Q: What surface of the target, a STAS domain-containing protein, does this nanobody cover?

Target sequence: MLKISIASQSREKTVLKIEGWVSDSGVAVLERELVNHLQQAKQLLLDFTGVMAVDADGIDLLRRNRKQLQLRAGSAFIRALLSMNGLQPEN

Starting nanobody: EVQLVESGGGLVQPGGSLRLSCVGSGRSISIYTMGWYRQAPGQEPEFLARITSGGSISYADSVKGRFTISRDLAKSTVYLQMDYLKPEDTAVYYCNAERKKTGFFAWGQGTQVTVSS

In silico complex, binder last:
């Protein structure tokens, strides 16, 4: 299950807290949220502290949007995984 | 897919032993390649051991002969037996599950192992 909540909002950047599994149907949910929030903000920071899993579709979604996303890694594994897939997480 | 929780970490003297456990819930671990990694502060994660869904086991050279991976499918649990522990083994230890068909990759929250006199 995937949960997405707004941690902060501003006209320049919105921070979304992501919890659970960025895999299977959760990828579609995340995509809809990214599209919605990018209508109102120039950049999104995705806080992956609560993410416990990803799959190939989840990684592809992040790569397609990497110019508009900043990623906060939640664990050593997610930071390493994101880096191996050409994403540069903050922290 | 599977959710993972590690346990069994702690403080141990050099030369001591620990057994880490990683319980998988939500789905049987039998379909996944299960593994162990560790990360010390300021370092990249280091692969330690892996057991495939078919039961094939591999180890990093740094721990071969000292660490043993095993699993109990009935309990949906994978273990890491760590013997002859050294101060350089101090790290947070992570269990992971992978499924190549879907690129699925999951991990637990980690368990701290500290080897100090």
């Amino acid at each position: 299950m995937l949960k997405i909540s707004i941690a902060s909002q501003s006209r320049e950047k919105t921070v979304l807290k992501i919890e659970g599994w960025v895999s299977d149907s959760g990828v579609a949910v995340l995509e809809r949220e990214l599209v919605n929030h990018l209508q109102q903000a120039k950049q999104l920071l995705l806080d992956f502290t609560g993410v416990m899993a990803v799959d190939a579709d989840g990684i592809d979604l992040l790569r397609r949007n990497r110019k508009q996303l900043q990623l906060r890694a939640g664990s050593a594994f997610i930071r390493a995984l994101l880096s191996m897939n050409g994403l540069q997480p903050e922290n | 897919e599977v959710q993972l929780v590690e346990s069994g970490g702690g403080l141990v003297q050099p030369g001591g032993s620990l057994r880490l456990s990683c319980v998988g819930s939500g789905r049987s671990i039998s379909i996944y390649t299960m593994g162990w990694y560790r990360q010390a502060p300021g370092q990249e994660p280091e692969f330690l051991a892996r057991i495939t869904s078919g039961g094939s086991i591999s180890y990093a050279d740094s721990v071969k002969g000292r660490f043993t991976i095993s699993r109990d499918l009935a309990k949906s649990t994978v273990y890491l037996q760590m013997d002859y522990l050294k101060p350089e083994d101090t790290a947070v230890y992570y269990c992971n599950a992978e499924r190549k068909k879907t690129g699925f990759f999951a991990w637990g929250q980690g368990t701290q192992v500290t080897v100090s006199s």

A: It covers the target's V51 to A56, a loop running into a helix, along with nearby W21 and S23 and a hydrophobic helical patch around F77 and L81. The nanobody lays its CDR3 loop along the first stretch, and framework residue W107 reaches from there to the patch. Numbering is sequential along each chain, not by an antibody scheme. All structures here are predictions, and each effect comes from comparing modelled interfaces, not from measurement.

Q: What do G103N and F105I do in CDR3?

A: Predicted binding is much weaker. G103 only grazes the target's V54 to A56, while F105 makes a backbone hydrogen bond with its V54 and rests on L81. The mutant has no reliable pose, perhaps because the lost ring mattered, though either mutation could be responsible.

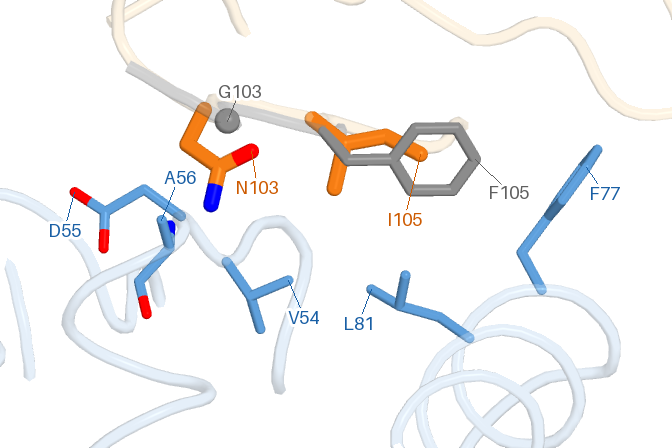
G103N and F105I overlaid on the parent's pose near target V54, D55 and L81, with old side chains gray, new ones orange and target residues blue. Dashes in these pictures mark polar contacts in a single prediction; the description keeps to bonds found in a majority of the models.

Q: And S58N with F104L?

A: This pair is predicted to boost binding, and the mutant becomes the parent sequence. Position 58, in CDR2, has no lasting target contact either way. F104 lies against the target's S23, A53 and D55, whereas leucine touches only D55. A smaller side chain may suit this partly polar spot, but neither mutation is isolated.

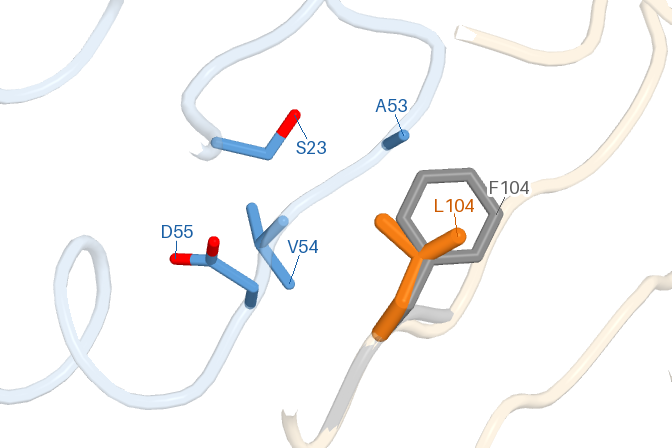
F104L beside target S23, A53 and D55.

Q: How about T102L and F105Y?

A: They are predicted to diminish binding sharply. In the parent sequence, T102 bonds backbone to backbone with the target's A56, and F105 touches F77 as well as L81. No dependable pose remains. Tyrosine's hydroxyl may sit poorly on that oily patch, or leucine may disturb the loop.

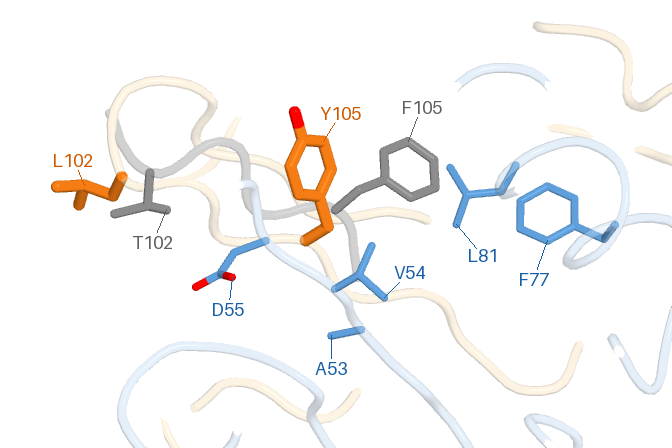
T102L and F105Y overlaid on the parent's pose near target D55, F77 and L81.

Q: What happens with T102S and L104V?

A: Predicted binding is far weaker, with no settled placement. Serine keeps threonine's hydroxyl, and the parent's bond to target A56 uses only backbone. Valine is shorter than leucine and branches next to the backbone, which may spoil the fit against target D55.

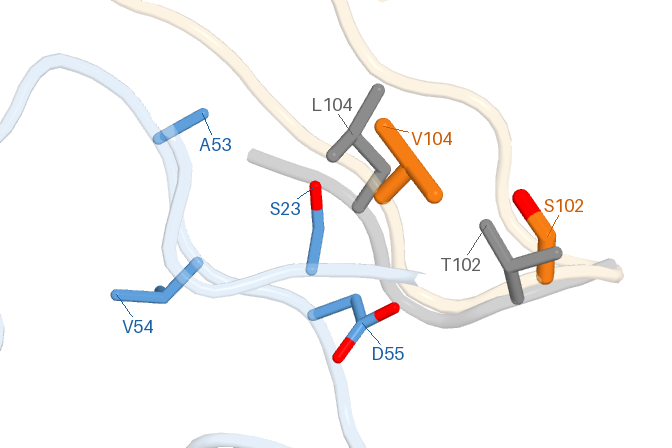
T102S and L104V overlaid on the parent's pose near target A53 and D55.

Q: Take F105V with A106Y.

A: A large loss of binding is predicted, and the pose is uncertain. Valine offers the target's F77 and L81 much less surface than a ring does. Tyrosine, meanwhile, may crowd the spot where little A106 meets target A53.

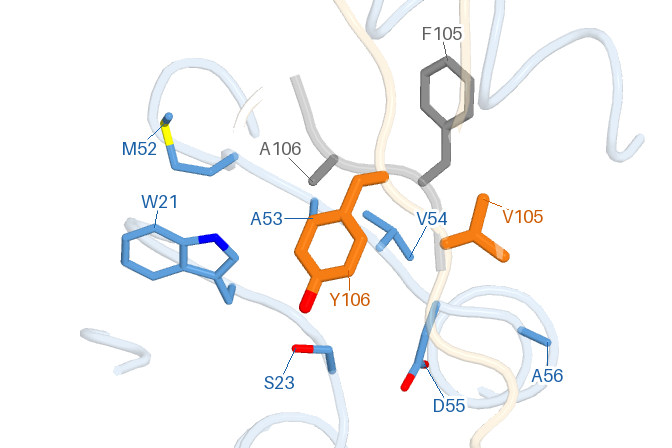
F105V and A106Y near target W21, A53 and V54.

Q: What about G103D and L104I?

A: These are predicted to diminish binding greatly, leaving no trustworthy pose. Aspartate puts a negative charge where glycine brushed the target's D55, so repulsion is plausible. Isoleucine shares valine's early branch and may also fit poorly against that residue.

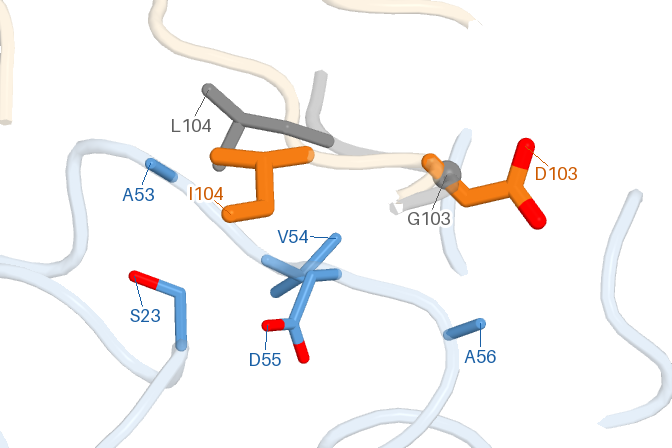
G103D and L104I overlaid on the parent's pose near target D55 and A56.

Q: How does the mutant with F105L and A106S fare?

A: Its predicted binding is much weaker, and its placement is unclear. Leucine stays hydrophobic but lacks the flat face that F105 offers the target's F77 and L81. Serine adds polarity against target A53. Either could be costly.

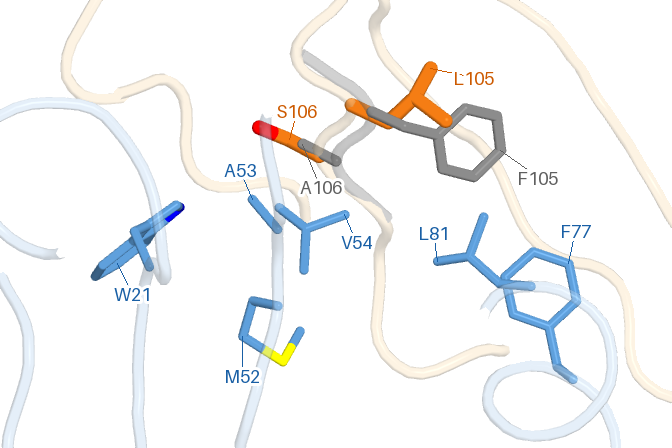
F105L and A106S overlaid on the parent's pose near target A53, F77 and L81.

Q: And T102S with L104R?

A: Predicted binding is weaker by a wide margin. L104 rests on the target's D55, and arginine could in principle pair with that acid, but no credible pose emerges. Either mutation might be at fault.

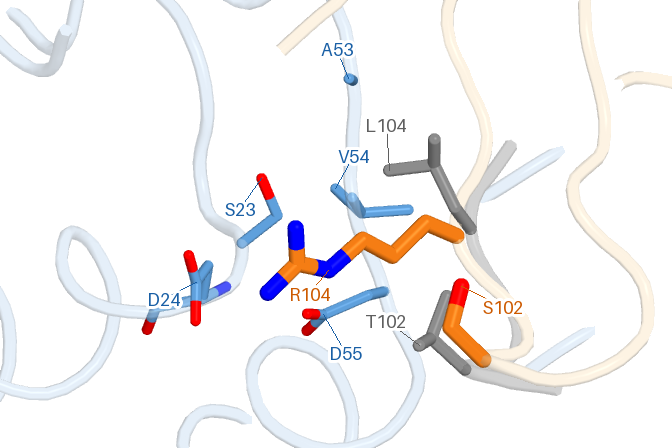
T102S and L104R overlaid on the parent's pose near target D24 and D55.

Q: What of T102S with G103R?

A: Predicted binding is stronger, and this mutant takes over as the parent sequence. S102 keeps the backbone bond to target A56, and R103 packs against A56 where glycine hardly touched. The nanobody's V2, L104 and A106 gain contact with target W21, while its Y37 leaves target F77. Arginine's charge may suit the neighbourhood of target D55, though no salt bridge appears. Serine is acceptable here, which casts suspicion on position 104 in the earlier T102S mutants.

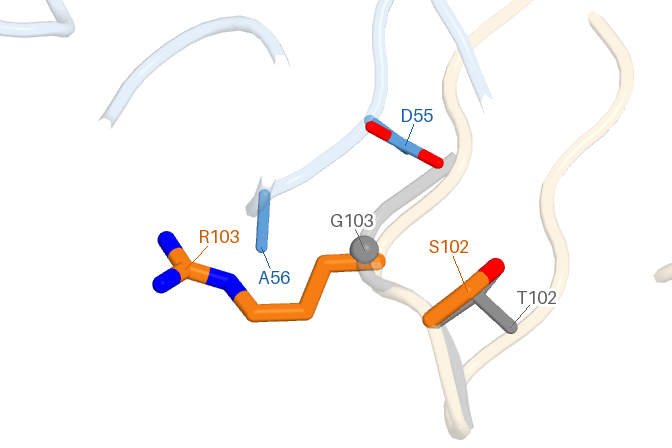
T102S and G103R beside target D55 and A56.

Q: From there, what do S102D and F105Y do?

A: They are predicted to diminish binding severely, with no firm pose. S102 bonds to the target's A56, so aspartate would sit near acidic D55. Tyrosine again brings a hydroxyl toward target F77 and L81.

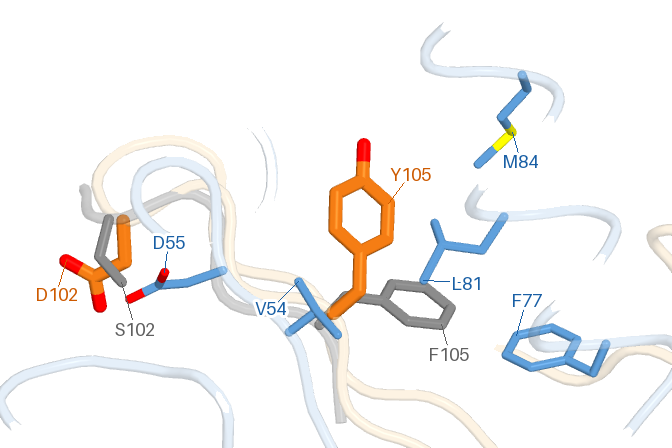
S102D and F105Y near target D55, F77 and L81.

Q: And L104R with A106L?

A: Predicted binding is far weaker, and the complex is poorly defined. In the parent sequence both positions touch the target's W21, with L104 also on D55 and A106 on A53. A charged side chain and a bulkier one may each upset that packing.

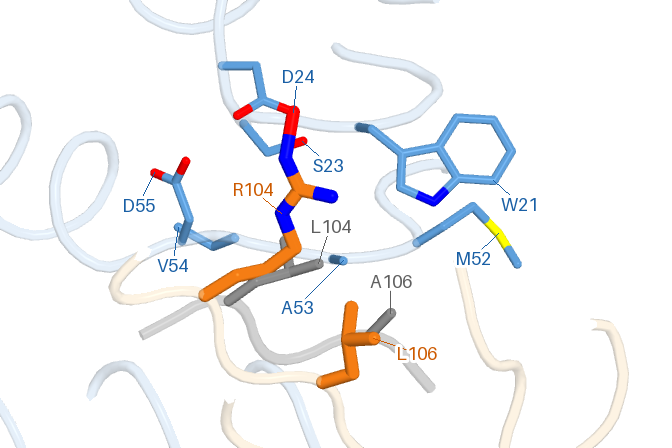
L104R and A106L near target W21, A53 and D55.

Q: What comes of Y32F and L104I?

A: Modelled binding falls steeply, without a reliable pose. Y32, in CDR1, has no consistent target contact, so contacts cannot explain any effect there. Isoleucine may fit the target's W21 and D55 less well than leucine.

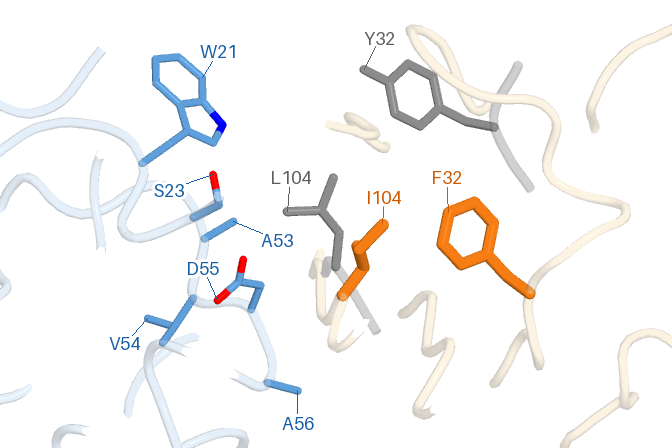
L104I and Y32F, with target W21, A53 and D55.

Q: How about Y32F with A106P?

A: This pair is predicted to diminish binding heavily, and the placement is doubtful. Proline restricts the backbone where A106 meets the target's W21 and A53, possibly distorting the flanking backbone bonds, F105 to target V54 and W107 to target M52. Y32F may contribute too.

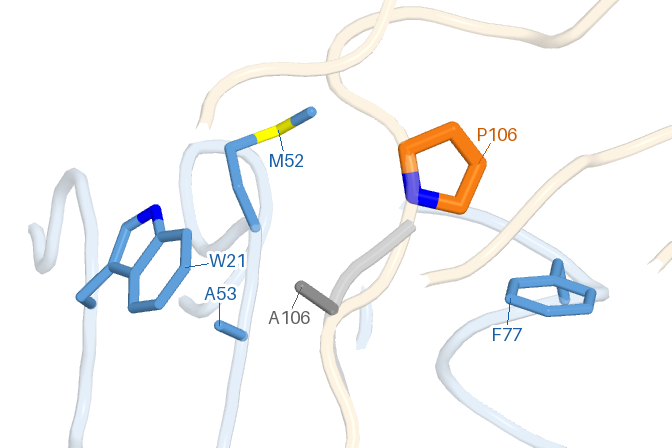
A106P overlaid on the parent's pose near target W21, M52 and A53.

Q: What do L104F and F105W do?

A: Predicted binding is much weaker, although a pose survives. F104 touches the target's A53 and D55 but not W21. W105 keeps the backbone bond to target V54 and the contact with L81, but trades F77 for M84. The nanobody's E1 and V2 also leave target W21, and E1 loses a hydrogen bond to target M1. New contacts, including a backbone bond from R103 to target A56, seem not to compensate.

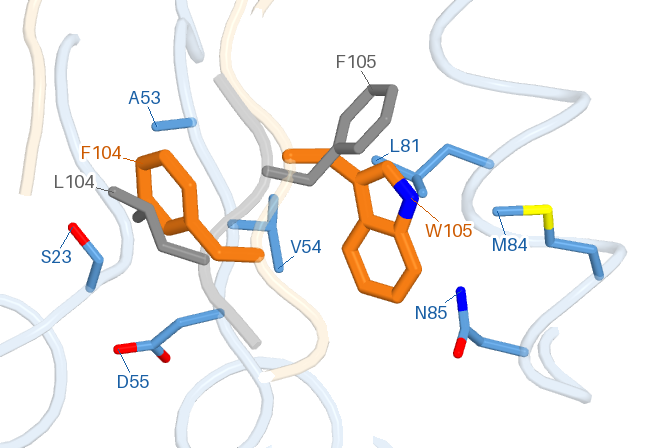
L104F and F105W near target D55, L81 and M84.

Q: And S102I with F105I?

A: Here predicted binding is considerably weaker, even though the backbone bonds to the target's A56 and V54 persist. I105 touches target L81 and N85 but loses F77, while L104 and A106 come off target W21. The nanobody's Q3 and Y37 pick up target W21 and F77, respectively. Backbone pairing alone appears insufficient.

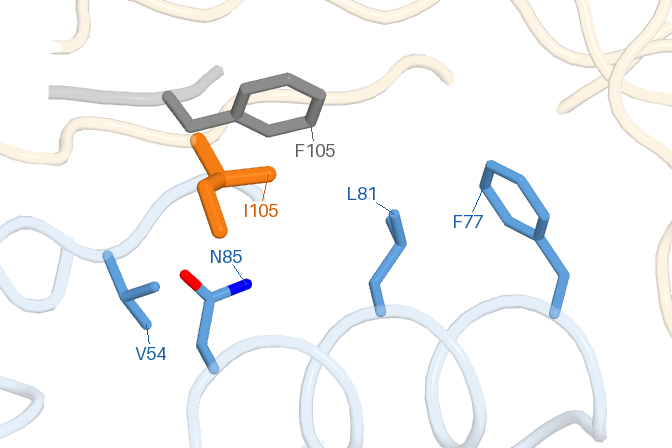
F105I near target V54, F77, L81 and N85.

Q: What about Y32H and L104I?

A: They are predicted to diminish binding markedly, with no convincing pose. Y32 has no regular target contact to lose, whereas L104 lies on the target's W21 and D55. L104I has now fared badly with different partners, suggesting that shape matters here, though it never appears alone.

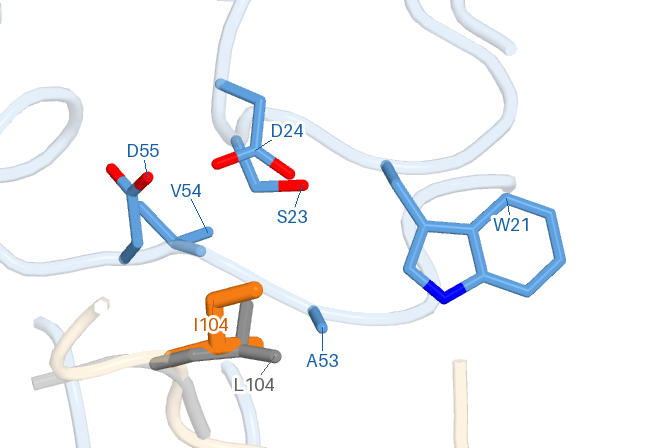
L104I near target W21, D24 and D55.

Q: How do L104V and F105I fare together?

A: Predicted binding is far weaker, and no clear pose forms. Such early-branching residues usually suit extended backbones, but they may cover the target's W21, D55, F77 and L81 less well than leucine and phenylalanine.

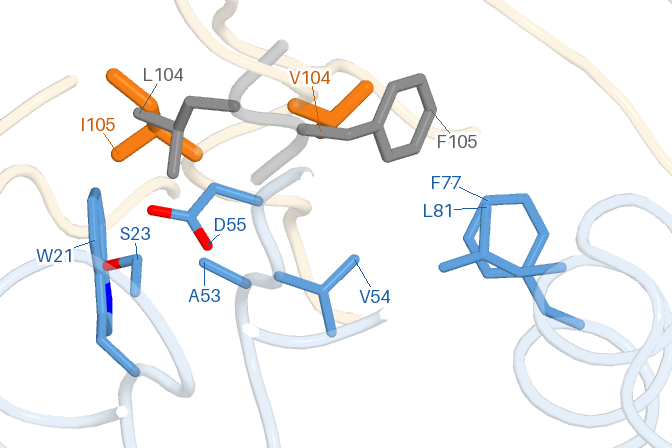
L104V and F105I overlaid on the parent's pose near target W21, D55, F77 and L81.

Q: And S28T with I31Y?

A: Predicted binding is stronger, so both mutations enter the parent sequence. Neither CDR1 position holds a steady target contact before or after, so contacts leave the gain unexplained. An indirect effect on loop shape is possible.

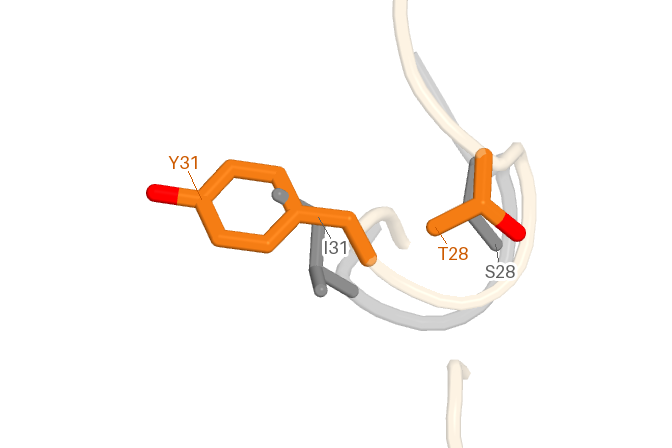
S28T and I31Y, with no target residue close enough to be drawn.

Q: Which design is best overall?

A: That mutant, carrying S28T, I31Y, S58N, T102S, G103R and F104L. Its predicted binding is much stronger than the starting nanobody's, and its modelled interface is confident.

Final sequence: EVQLVESGGGLVQPGGSLRLSCVGSGRTISYYTMGWYRQAPGQEPEFLARITSGGSINYADSVKGRFTISRDLAKSTVYLQMDYLKPEDTAVYYCNAERKKSRLFAWGQGTQVTVSS

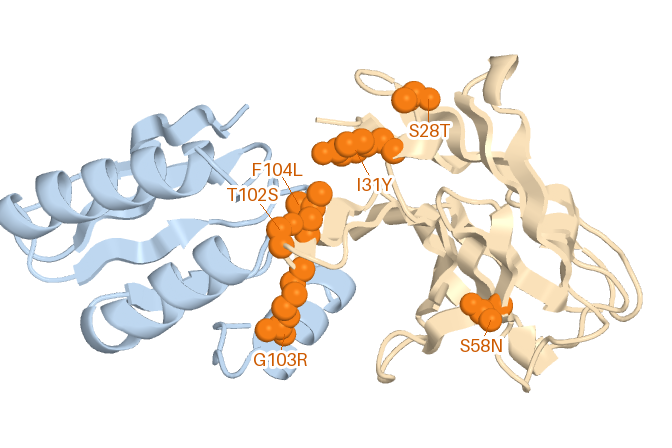
The final complex, with the target pale blue, the nanobody pale orange and side chains that differ from the start as orange spheres.

Q: What does this target want from a binder?

A: The predictions favor backbone pairing of nanobody S102, F105 and W107 with target A56, V54 and M52, supported by hydrophobic packing. W107, never varied, spans the target's V51 to V54, F77, I78 and L81. Framework Q39, P45 and Y94 gather around target F77, while E1 and V2 help cover target W21.

In CDR3, the predictions favor a small hydroxyl-bearing residue at 102, arginine at 103, leucine at 104, phenylalanine at 105 and alanine at 106. They disfavor mutants with acids at 102 or 103, bulky hydrophobics at 102, valine, isoleucine or arginine at 104, or any of the replacements tried at 105, 106 and 32. Every mutation came with a partner, so these single-position preferences remain inferences.